# Tuning a minibinder against a DksA C4-type domain-containing protein

The target was a DksA C4-type domain-containing protein from Thiohalobacter sp. COW1.

Target sequence: MEREMLSKDEQETWEKRKKEIRTRHPRLFPKPLGFACPPAWAEVLEDTFRQMEEAAERMDLPTDAWPQITDVKEKYGGLRIYYQGCSLSDEAVFDQIIEAAEERIERTCVQCGAPGRVGPGGMWSYCGEHMPETEDKRVL

Starting minibinder: QISPNQRRRFERRILRFLRYLRYDLKHNGGGLDKEEFLELFKDYIKDDDYSDEVREDVVKELEKFLQ

A model of the two together, with the target as the first chain:
């Protein structure tokens, strides 16, 4: 079973939203960066980046010690956020924020972003409205 | 030599991957052979910041479990 692809209009909307997110957090995104993940995860991403920024501010980190996000992507149905630029002790804070985001994604519908649970095939999560009756296409 | 953060991330990766394996066996009759499964796991963790030694140890333990 093929998964629904984003339409041209949906892709343009997602690109605009990614740019807005990056613009809101310029110290986390010193370079242009694509998000290779479903648009349905946008609220989780926005909350996560806000939390990382708030943590960096609370820690009074100089600009050259802020986390610099290097990749935002989906891998096997899970969220992956990678970053650099922090001390090992500071990484403990940002890793916990990212881990919470990864856990939240497992309860987030991949199609609409509403609360959900892991569906057939074990990779994607769905709300009750979008839960498929049969297994998803597996990673091959 | 693995940090506490790397250990937590590794444990989360393993738990999610084992859930995927268990779900696959329950609903698909275990459609992946051992080699395909191990290649998926290696790809699953390749971007994480682990030492090569930790990566190899994890794969070896998973191979033993799958025998």
């Amino acid at each position: 079973m093929e998964r629904e692809m984003l339409s041209k209009d949906e892709q343009e909307t997602w690109e605009k939203r990614k740019k807005e997110i990056r613009t809101r957090h310029p110290r986390l995104f010193p370079k242009p960066l694509g998000f290779a993940c479903p648009p349905a995860w946008a609220e989780v991403l926005e909350d996560t980046f806000r939390q990382m920024e708030e943590a960096a501010e609370r820690m009074d980190l100089p600009t050259d010690a802020w986390p610099q996000i290097t990749d935002v992507k989906e891998k096997y149905g899970g969220l992956r956020i990678y970053y650099q630029g922090c001390s090992l002790s500071d990484e403990a804070v940002f890793d916990q924020i990212i881990e919470a985001a990864e856990e939240r994604i497992e309860r987030t519908c991949v199609q609409c972003g509403a609360p959900g649970r892991v569906g057939p095939g074990g990779m994607w999560s769905y709300c009750g409205e979008h839960m498929p009756e049969t297994e998803d296409k597996r990673v091959l | 030599q693995i940090s506490p953060n790397q250990r937590r991330r590794f444990e989360r990766r393993i738990l999610r991957f084992l859930r995927y394996l268990r779900y696959d066996l329950k609903h698909n009759g275990g459609g992946l052979d051992k080699e395909e499964f191990l290649e998926l796991f290696k790809d699953y963790i390749k971007d994480d910041d682990y030492s090569d030694e930790v990566r190899e140890d994890v794969v070896k333990e998973l191979e033993k479990f799958l025998q």

Every structure and binding outcome described here was computed rather than measured.

## Helix 1 and the loop that follows

Trial 1 introduced R16V+D24R, which in silico left affinity about level with the parent, the best design so far. In the binder's first helix, R16 had hydrogen-bonded to the backbone of target Y76, G77 and M123 and formed a salt bridge with E106, which valine only grazed. Reversing the charge at 24 removed a salt bridge to target R138. These polar contacts seemed dispensable, though opposing effects could have cancelled. The parent stayed.

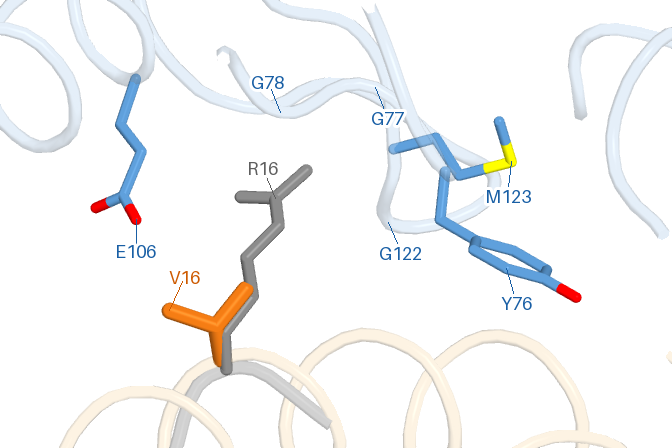
R16V near target Y76, G77, E106 and M123, with the old side chain gray, the new one orange and target residues blue. Only one of the repeated predictions is pictured each time, with dashes for its possible hydrogen bonds; a bond that most other predictions lack is treated as absent in the text.

Trial 2 tested N28R. Put simply, the binder was predicted to stick much as before. The loop asparagine had only brushed target E135 and R138, and the longer arginine found no lasting partner. The mutation was not kept.

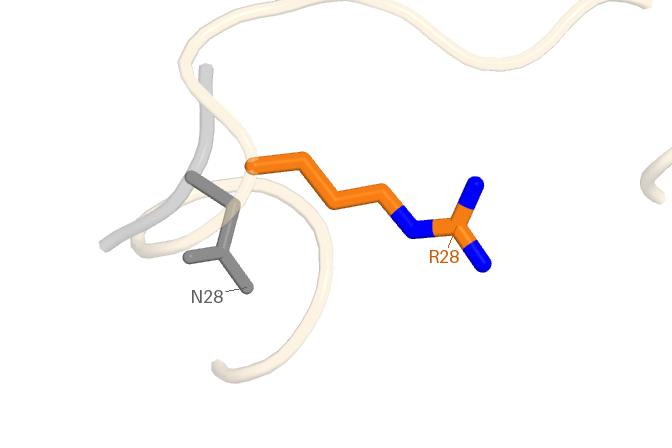
N28R, with the old binder laid onto the new pose and no target residue close enough to draw.

In trial 3, D24Y had no appreciable effect on predicted binding and was set aside. The aspartate had rested against target R138 in a salt bridge, whereas tyrosine made no stable contact. This single mutation suggested that the bridge was worth little, as is common when water competes for both charges.

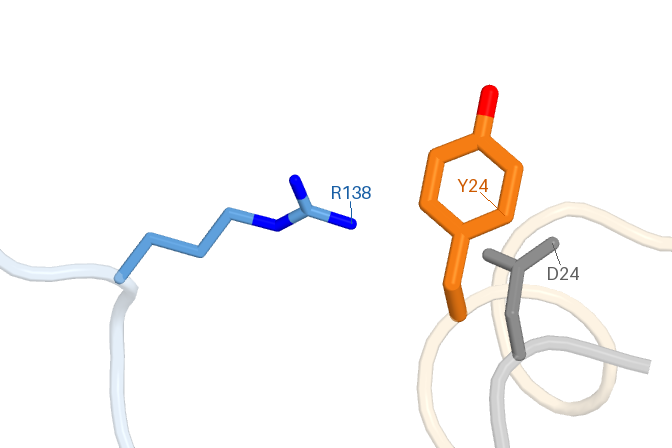
D24Y near target R138, with the old binder laid onto the new pose.

## The interface edges and helix 2

Trial 4 combined N5A+D48E, leaving computed affinity essentially as it was. Early in helix 1, alanine gave up most of the asparagine's packing against target A92 and D95. In the loop after helix 2, glutamate preserved the salt bridge to target R80 and the hydrogen bond to Y82, and also leaned on Y82. Either acid appeared to fit there, and the parent was retained.

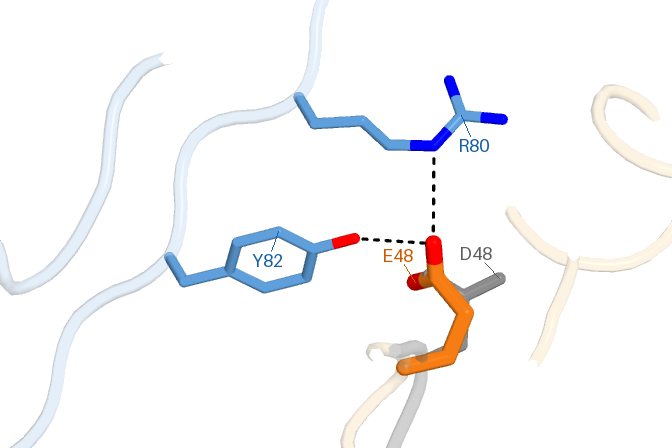
D48E beside target R80 and Y82.

Trial 5 made L40M, which in silico did not noticeably alter affinity. Leucine and methionine both lay against target Y76 from helix 2, so one nonpolar side chain apparently served as well as the other. Leucine stayed.

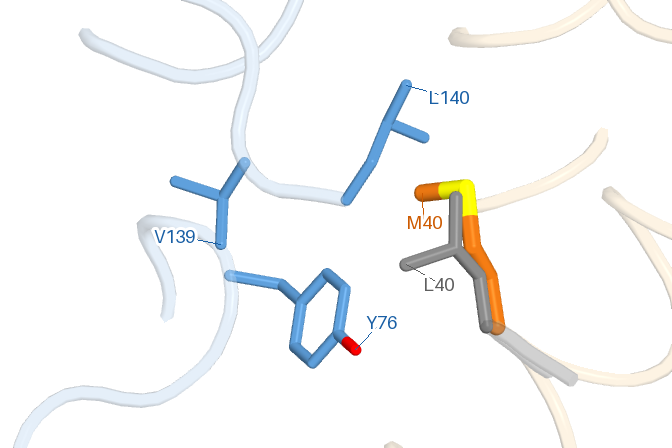
L40M with target Y76, V139 and L140.

Trial 6 tried N28H, and the modelled binder held on about as tightly as before. Histidine lost the asparagine's faint touch on target E135 and R138 and, like arginine, settled on nothing else. This loop position seemed peripheral, and the mutation was dropped.

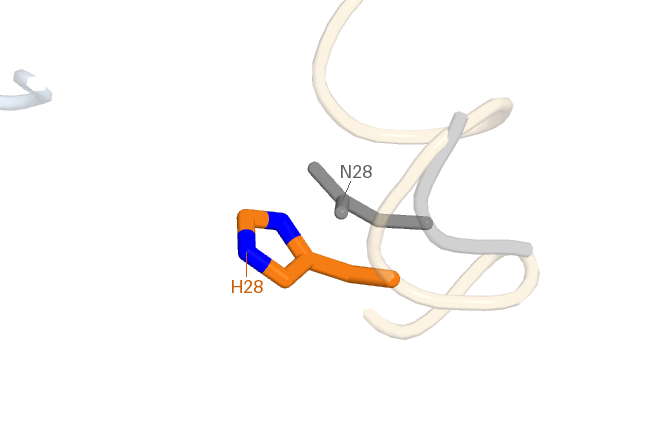
N28H, with the old binder laid onto the new pose and no target residue near enough to show.

## Facing the target's G121–G122 loop

In trial 7, Y23S+H27N weakened predicted binding and was discarded. Binder Y23 had covered target P120, G121 and G122, while H27, in the loop beyond, had skimmed E135. The variant could not be placed reliably, so its contacts were unknown. Serine may have been too small to cover the target loop, but H27N could also have been responsible.

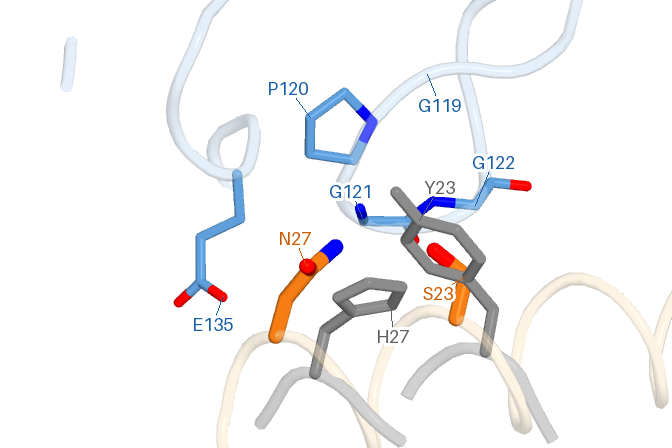
Y23S+H27N laid onto the earlier pose, near target P120, G121, G122 and E135.

Trial 8 paired Y23L+D24N and left expected affinity roughly unchanged. Leucine lay against target V118 and G122, and binder H27 took up the contact with P120. Asparagine at 24 surrendered the salt bridge to target R138. An aromatic ring at 23 therefore seemed unnecessary, but the parent remained.

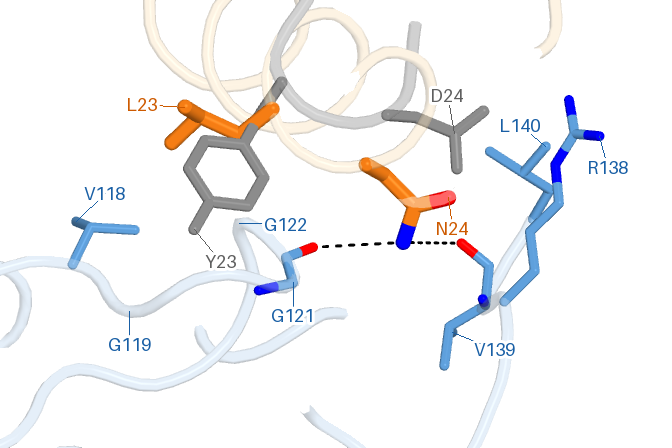
Y23L+D24N near target V118, G121, G122 and R138.

## The charged surfaces

Trial 9 introduced R8A+D43V, which lowered affinity in silico and was not adopted. Binder R8 had formed a salt bridge with target E99. In helix 2, D43 had hydrogen-bonded to target Y76 and, through a backbone contact, to K75. No dependable pose emerged. Both replacements stripped away a charged group, and the cost could not be assigned to either.

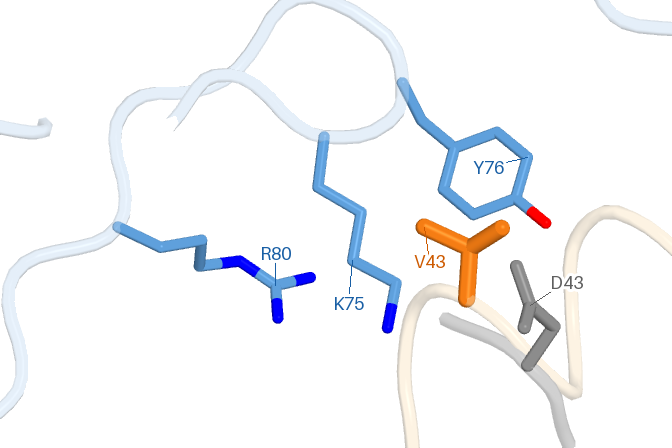
D43V laid onto the earlier pose, near target K75, Y76 and R80.

Trial 10 tested R12H+L32Y. Put simply, the binder was predicted to stick less tightly. From helix 1, R12 had lain across target E99 and E103 and formed salt bridges with E102 and E103, while loop residue L32 had rested on R138. The variant's placement was uncertain. A shorter, mostly neutral histidine would plausibly suit this acidic helix poorly, although the bulkier tyrosine might have contributed. Neither was kept.

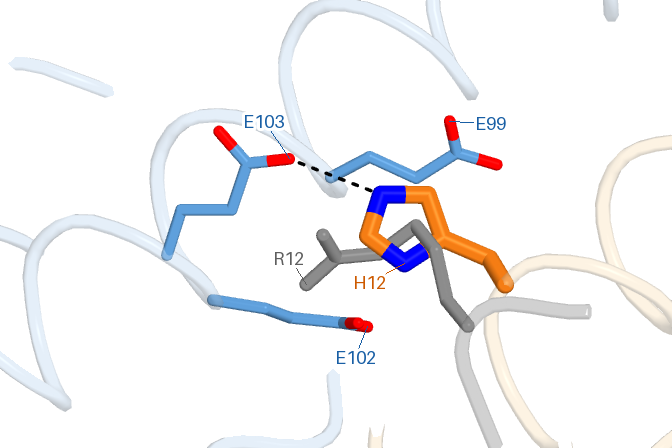
R12H facing target E99, E102 and E103.

In trial 11, R13V+R19M weakened computed binding, and the parent stood. These helix 1 arginines had formed salt bridges with target E102 and E106, respectively. R13 had also pressed against target R80, despite their like charges. With no trustworthy pose the explanation was tentative, but losing positive charge opposite the glutamates probably outweighed any relief from that repulsion.

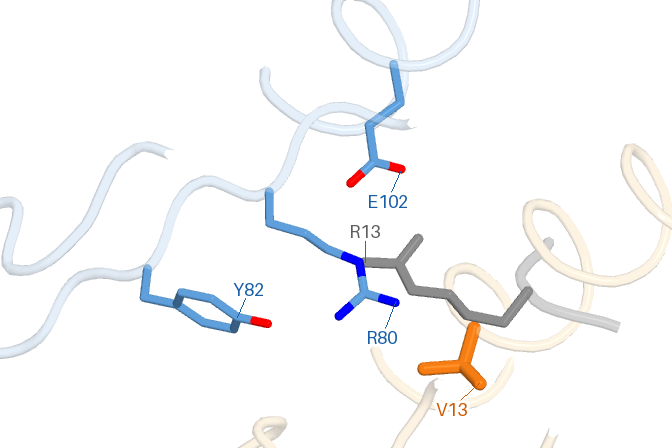
R13V near target R80, Y82 and E102.

## Around target Y76 and M123

Trial 12 combined Y20F+Y23E, leaving predicted affinity about where it was. Without its hydroxyl, the binder's ring at 20 shifted from target G122 to the nonpolar M123 and L140. Glutamate at 23 still lay along target G121 and G122, though no longer on P120. The variant was not carried forward.

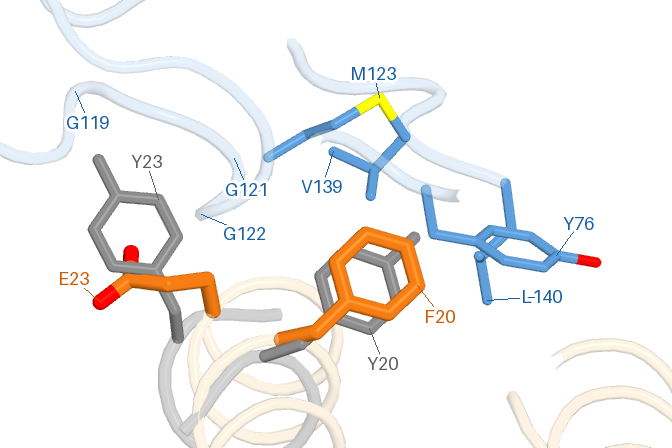
Y20F+Y23E near target G121, G122, M123 and L140.

Trial 13 made Y20I+F65K, which raised affinity in silico and became the parent. Isoleucine packed against target M123 where tyrosine had touched G122. Binder R19 gained a hydrogen bond to the G122 backbone and Y44 settled against target R80, while R12 lost its bridge to E103. Position 65, in helix 3, had no lasting target contact before or after. A compact nonpolar residue at 20 may have let helix 1 seat better, but an indirect effect of F65K could not be excluded.

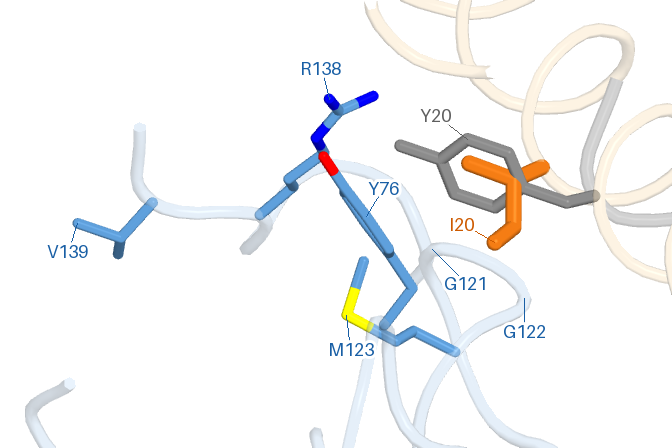
Y20I near target Y76, G122 and M123.

Trial 14 tried R8H+Y44Q, and the modelled binder held the target less tightly than the new parent did. Histidine barely reached target E99, the arginine's former salt-bridge partner. In helix 2, glutamine kept the backbone hydrogen bond to target R80 and contact with Y76, but lost the tyrosine's packing on K75 and R80. Either loss could have explained the decline, and both mutations were dropped.

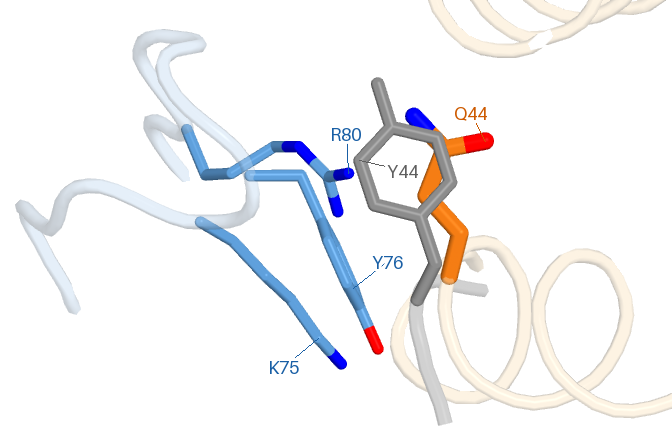
Y44Q beside target K75, Y76 and R80.

In trial 15, I20M+Y23I had little effect on predicted binding. Methionine touched target G122 instead of M123, and isoleucine at 23 contacted P120 and G122 instead of P120 and G121. Binder R19 lost its backbone hydrogen bond to G122, while H27 gained contact with P120. The rearrangements apparently balanced out, and the parent stayed.

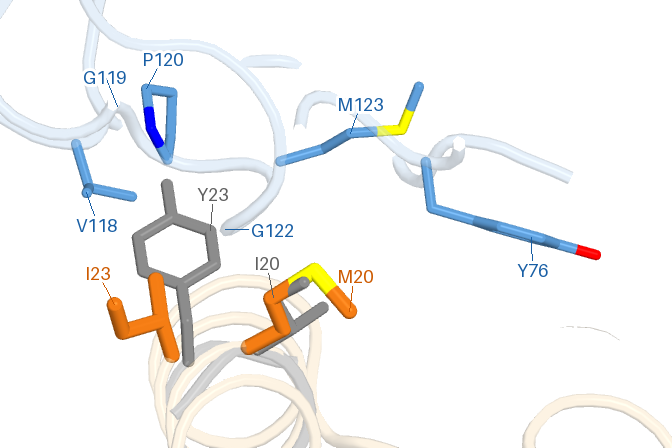
I20M+Y23I near target P120, G122 and M123, with the old binder laid onto the new pose.

Trial 16 tested R16V alone, which improved computed affinity and was carried forward. As in trial 1, valine gave up the hydrogen bonds to the backbone of target Y76, G77 and M123 and the salt bridge to E106. The contacts did not explain the gain. Valine might have avoided the cost of pulling a charged group out of water. In trial 1, D24R or the different parent could have masked such a benefit.

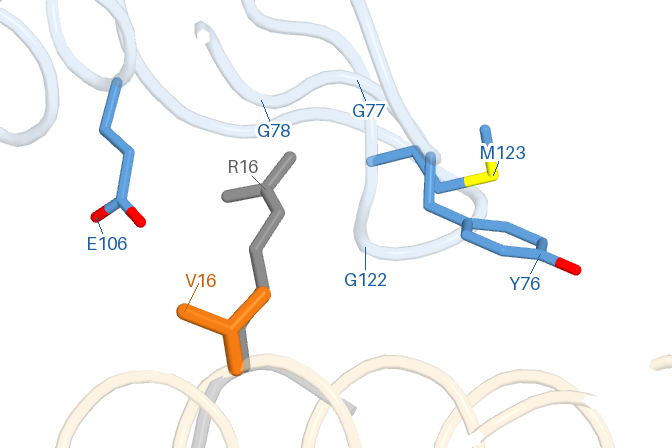
R16V near target Y76, G77, E106 and M123.

## The two ends of helix 1

Trial 17 introduced N5S+Y23K, which greatly raised affinity in silico and became the parent. Serine kept the hydrogen bond to target D95 and packed there rather than on A92. Where tyrosine had rested on target P120 and G121, lysine hydrogen-bonded to the G121 backbone and formed a salt bridge with E135. Binder I20 also gained contact with target Y76. Lysine's long, positive side chain looked well suited to this site, although the paired change left the credit unresolved.

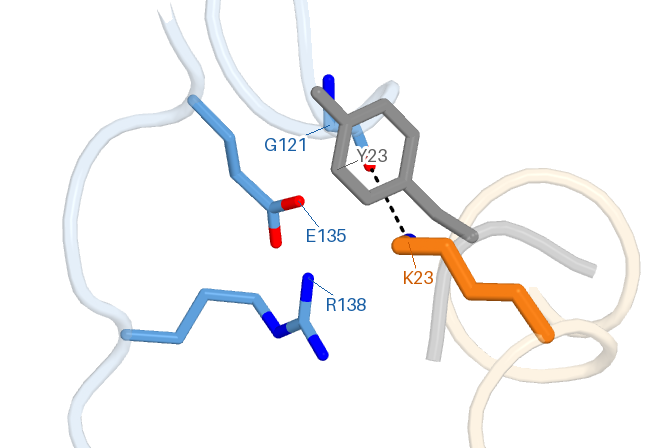
Y23K with target G121, E135 and R138, with the old binder laid onto the new pose.

Trial 18 made K23I. Put simply, the binder was predicted to stick far less tightly, so lysine stayed. Isoleucine touched target G121 but could supply neither the hydrogen bond nor the salt bridge to E135, and binder I20 lost contact with G122. Because S5 was unchanged, this comparison isolated position 23 and suggested that lysine's polar contacts mattered greatly.

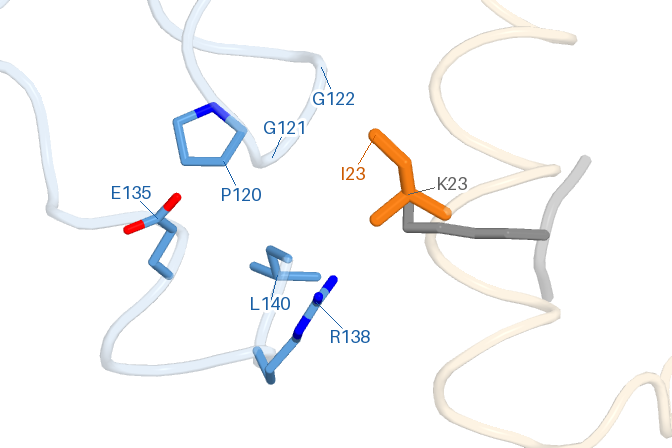
K23I near target G121, G122 and E135.

## What this target wants from a binder

The best design came from trial 17 and carried N5S+R16V+Y20I+Y23K+F65K. Its interface was modelled with confidence, and its predicted binding was far better than that of the start.

Final minibinder: QISPSQRRRFERRILVFLRILRKDLKHNGGGLDKEEFLELFKDYIKDDDYSDEVREDVVKELEKKLQ

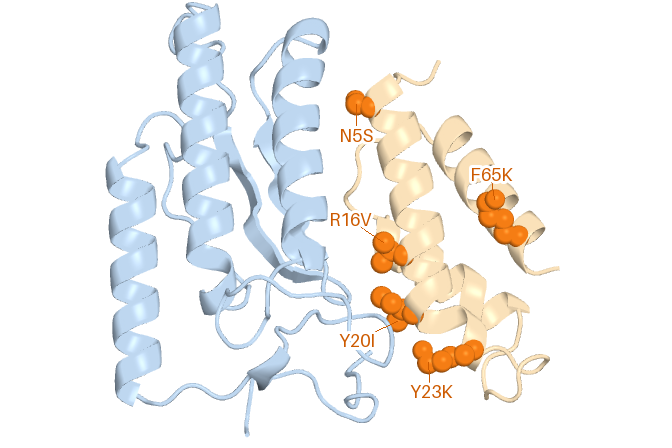
The final complex, with the target pale blue, the binder pale orange and side chains that differ from the start shown as orange spheres.

The predictions favored positive charge along helix 1, facing the target's acidic helix. Binder R9 paired with target D95, R8 with E99, R12 with E99 and E102, R13 with E102, and R19 with E106. Variants replacing R8, R12, R13 or R19 all fared worse, though each carried a second mutation. Position 16 was the exception, where valine beat arginine despite making fewer contacts.

The clearest preference was for lysine at binder position 23, reaching the target's G121 backbone and E135. Leucine, isoleucine and glutamate appeared in variants that merely matched their tyrosine-bearing parents. Nearby, the models favored nonpolar packing around target Y76, supplied by binder F17, I20, L21 and Y44, with I20 also covering G122 and M123.

Farther along the binder, D43 hydrogen-bonded to target K75, D47 paired with K73 and K75, and D48 hydrogen-bonded to Y82, so acidic residues appeared to suit this region. The substitutions tried at binder positions 24, 28 and 40 offered no gain, and the contributions of S5 and K65 were never isolated. The predictions argued against replacing K23 with a nonpolar residue and, less directly, against removing the arginines at 8, 12, 13 and 19, the acid at 43 or the ring at 44.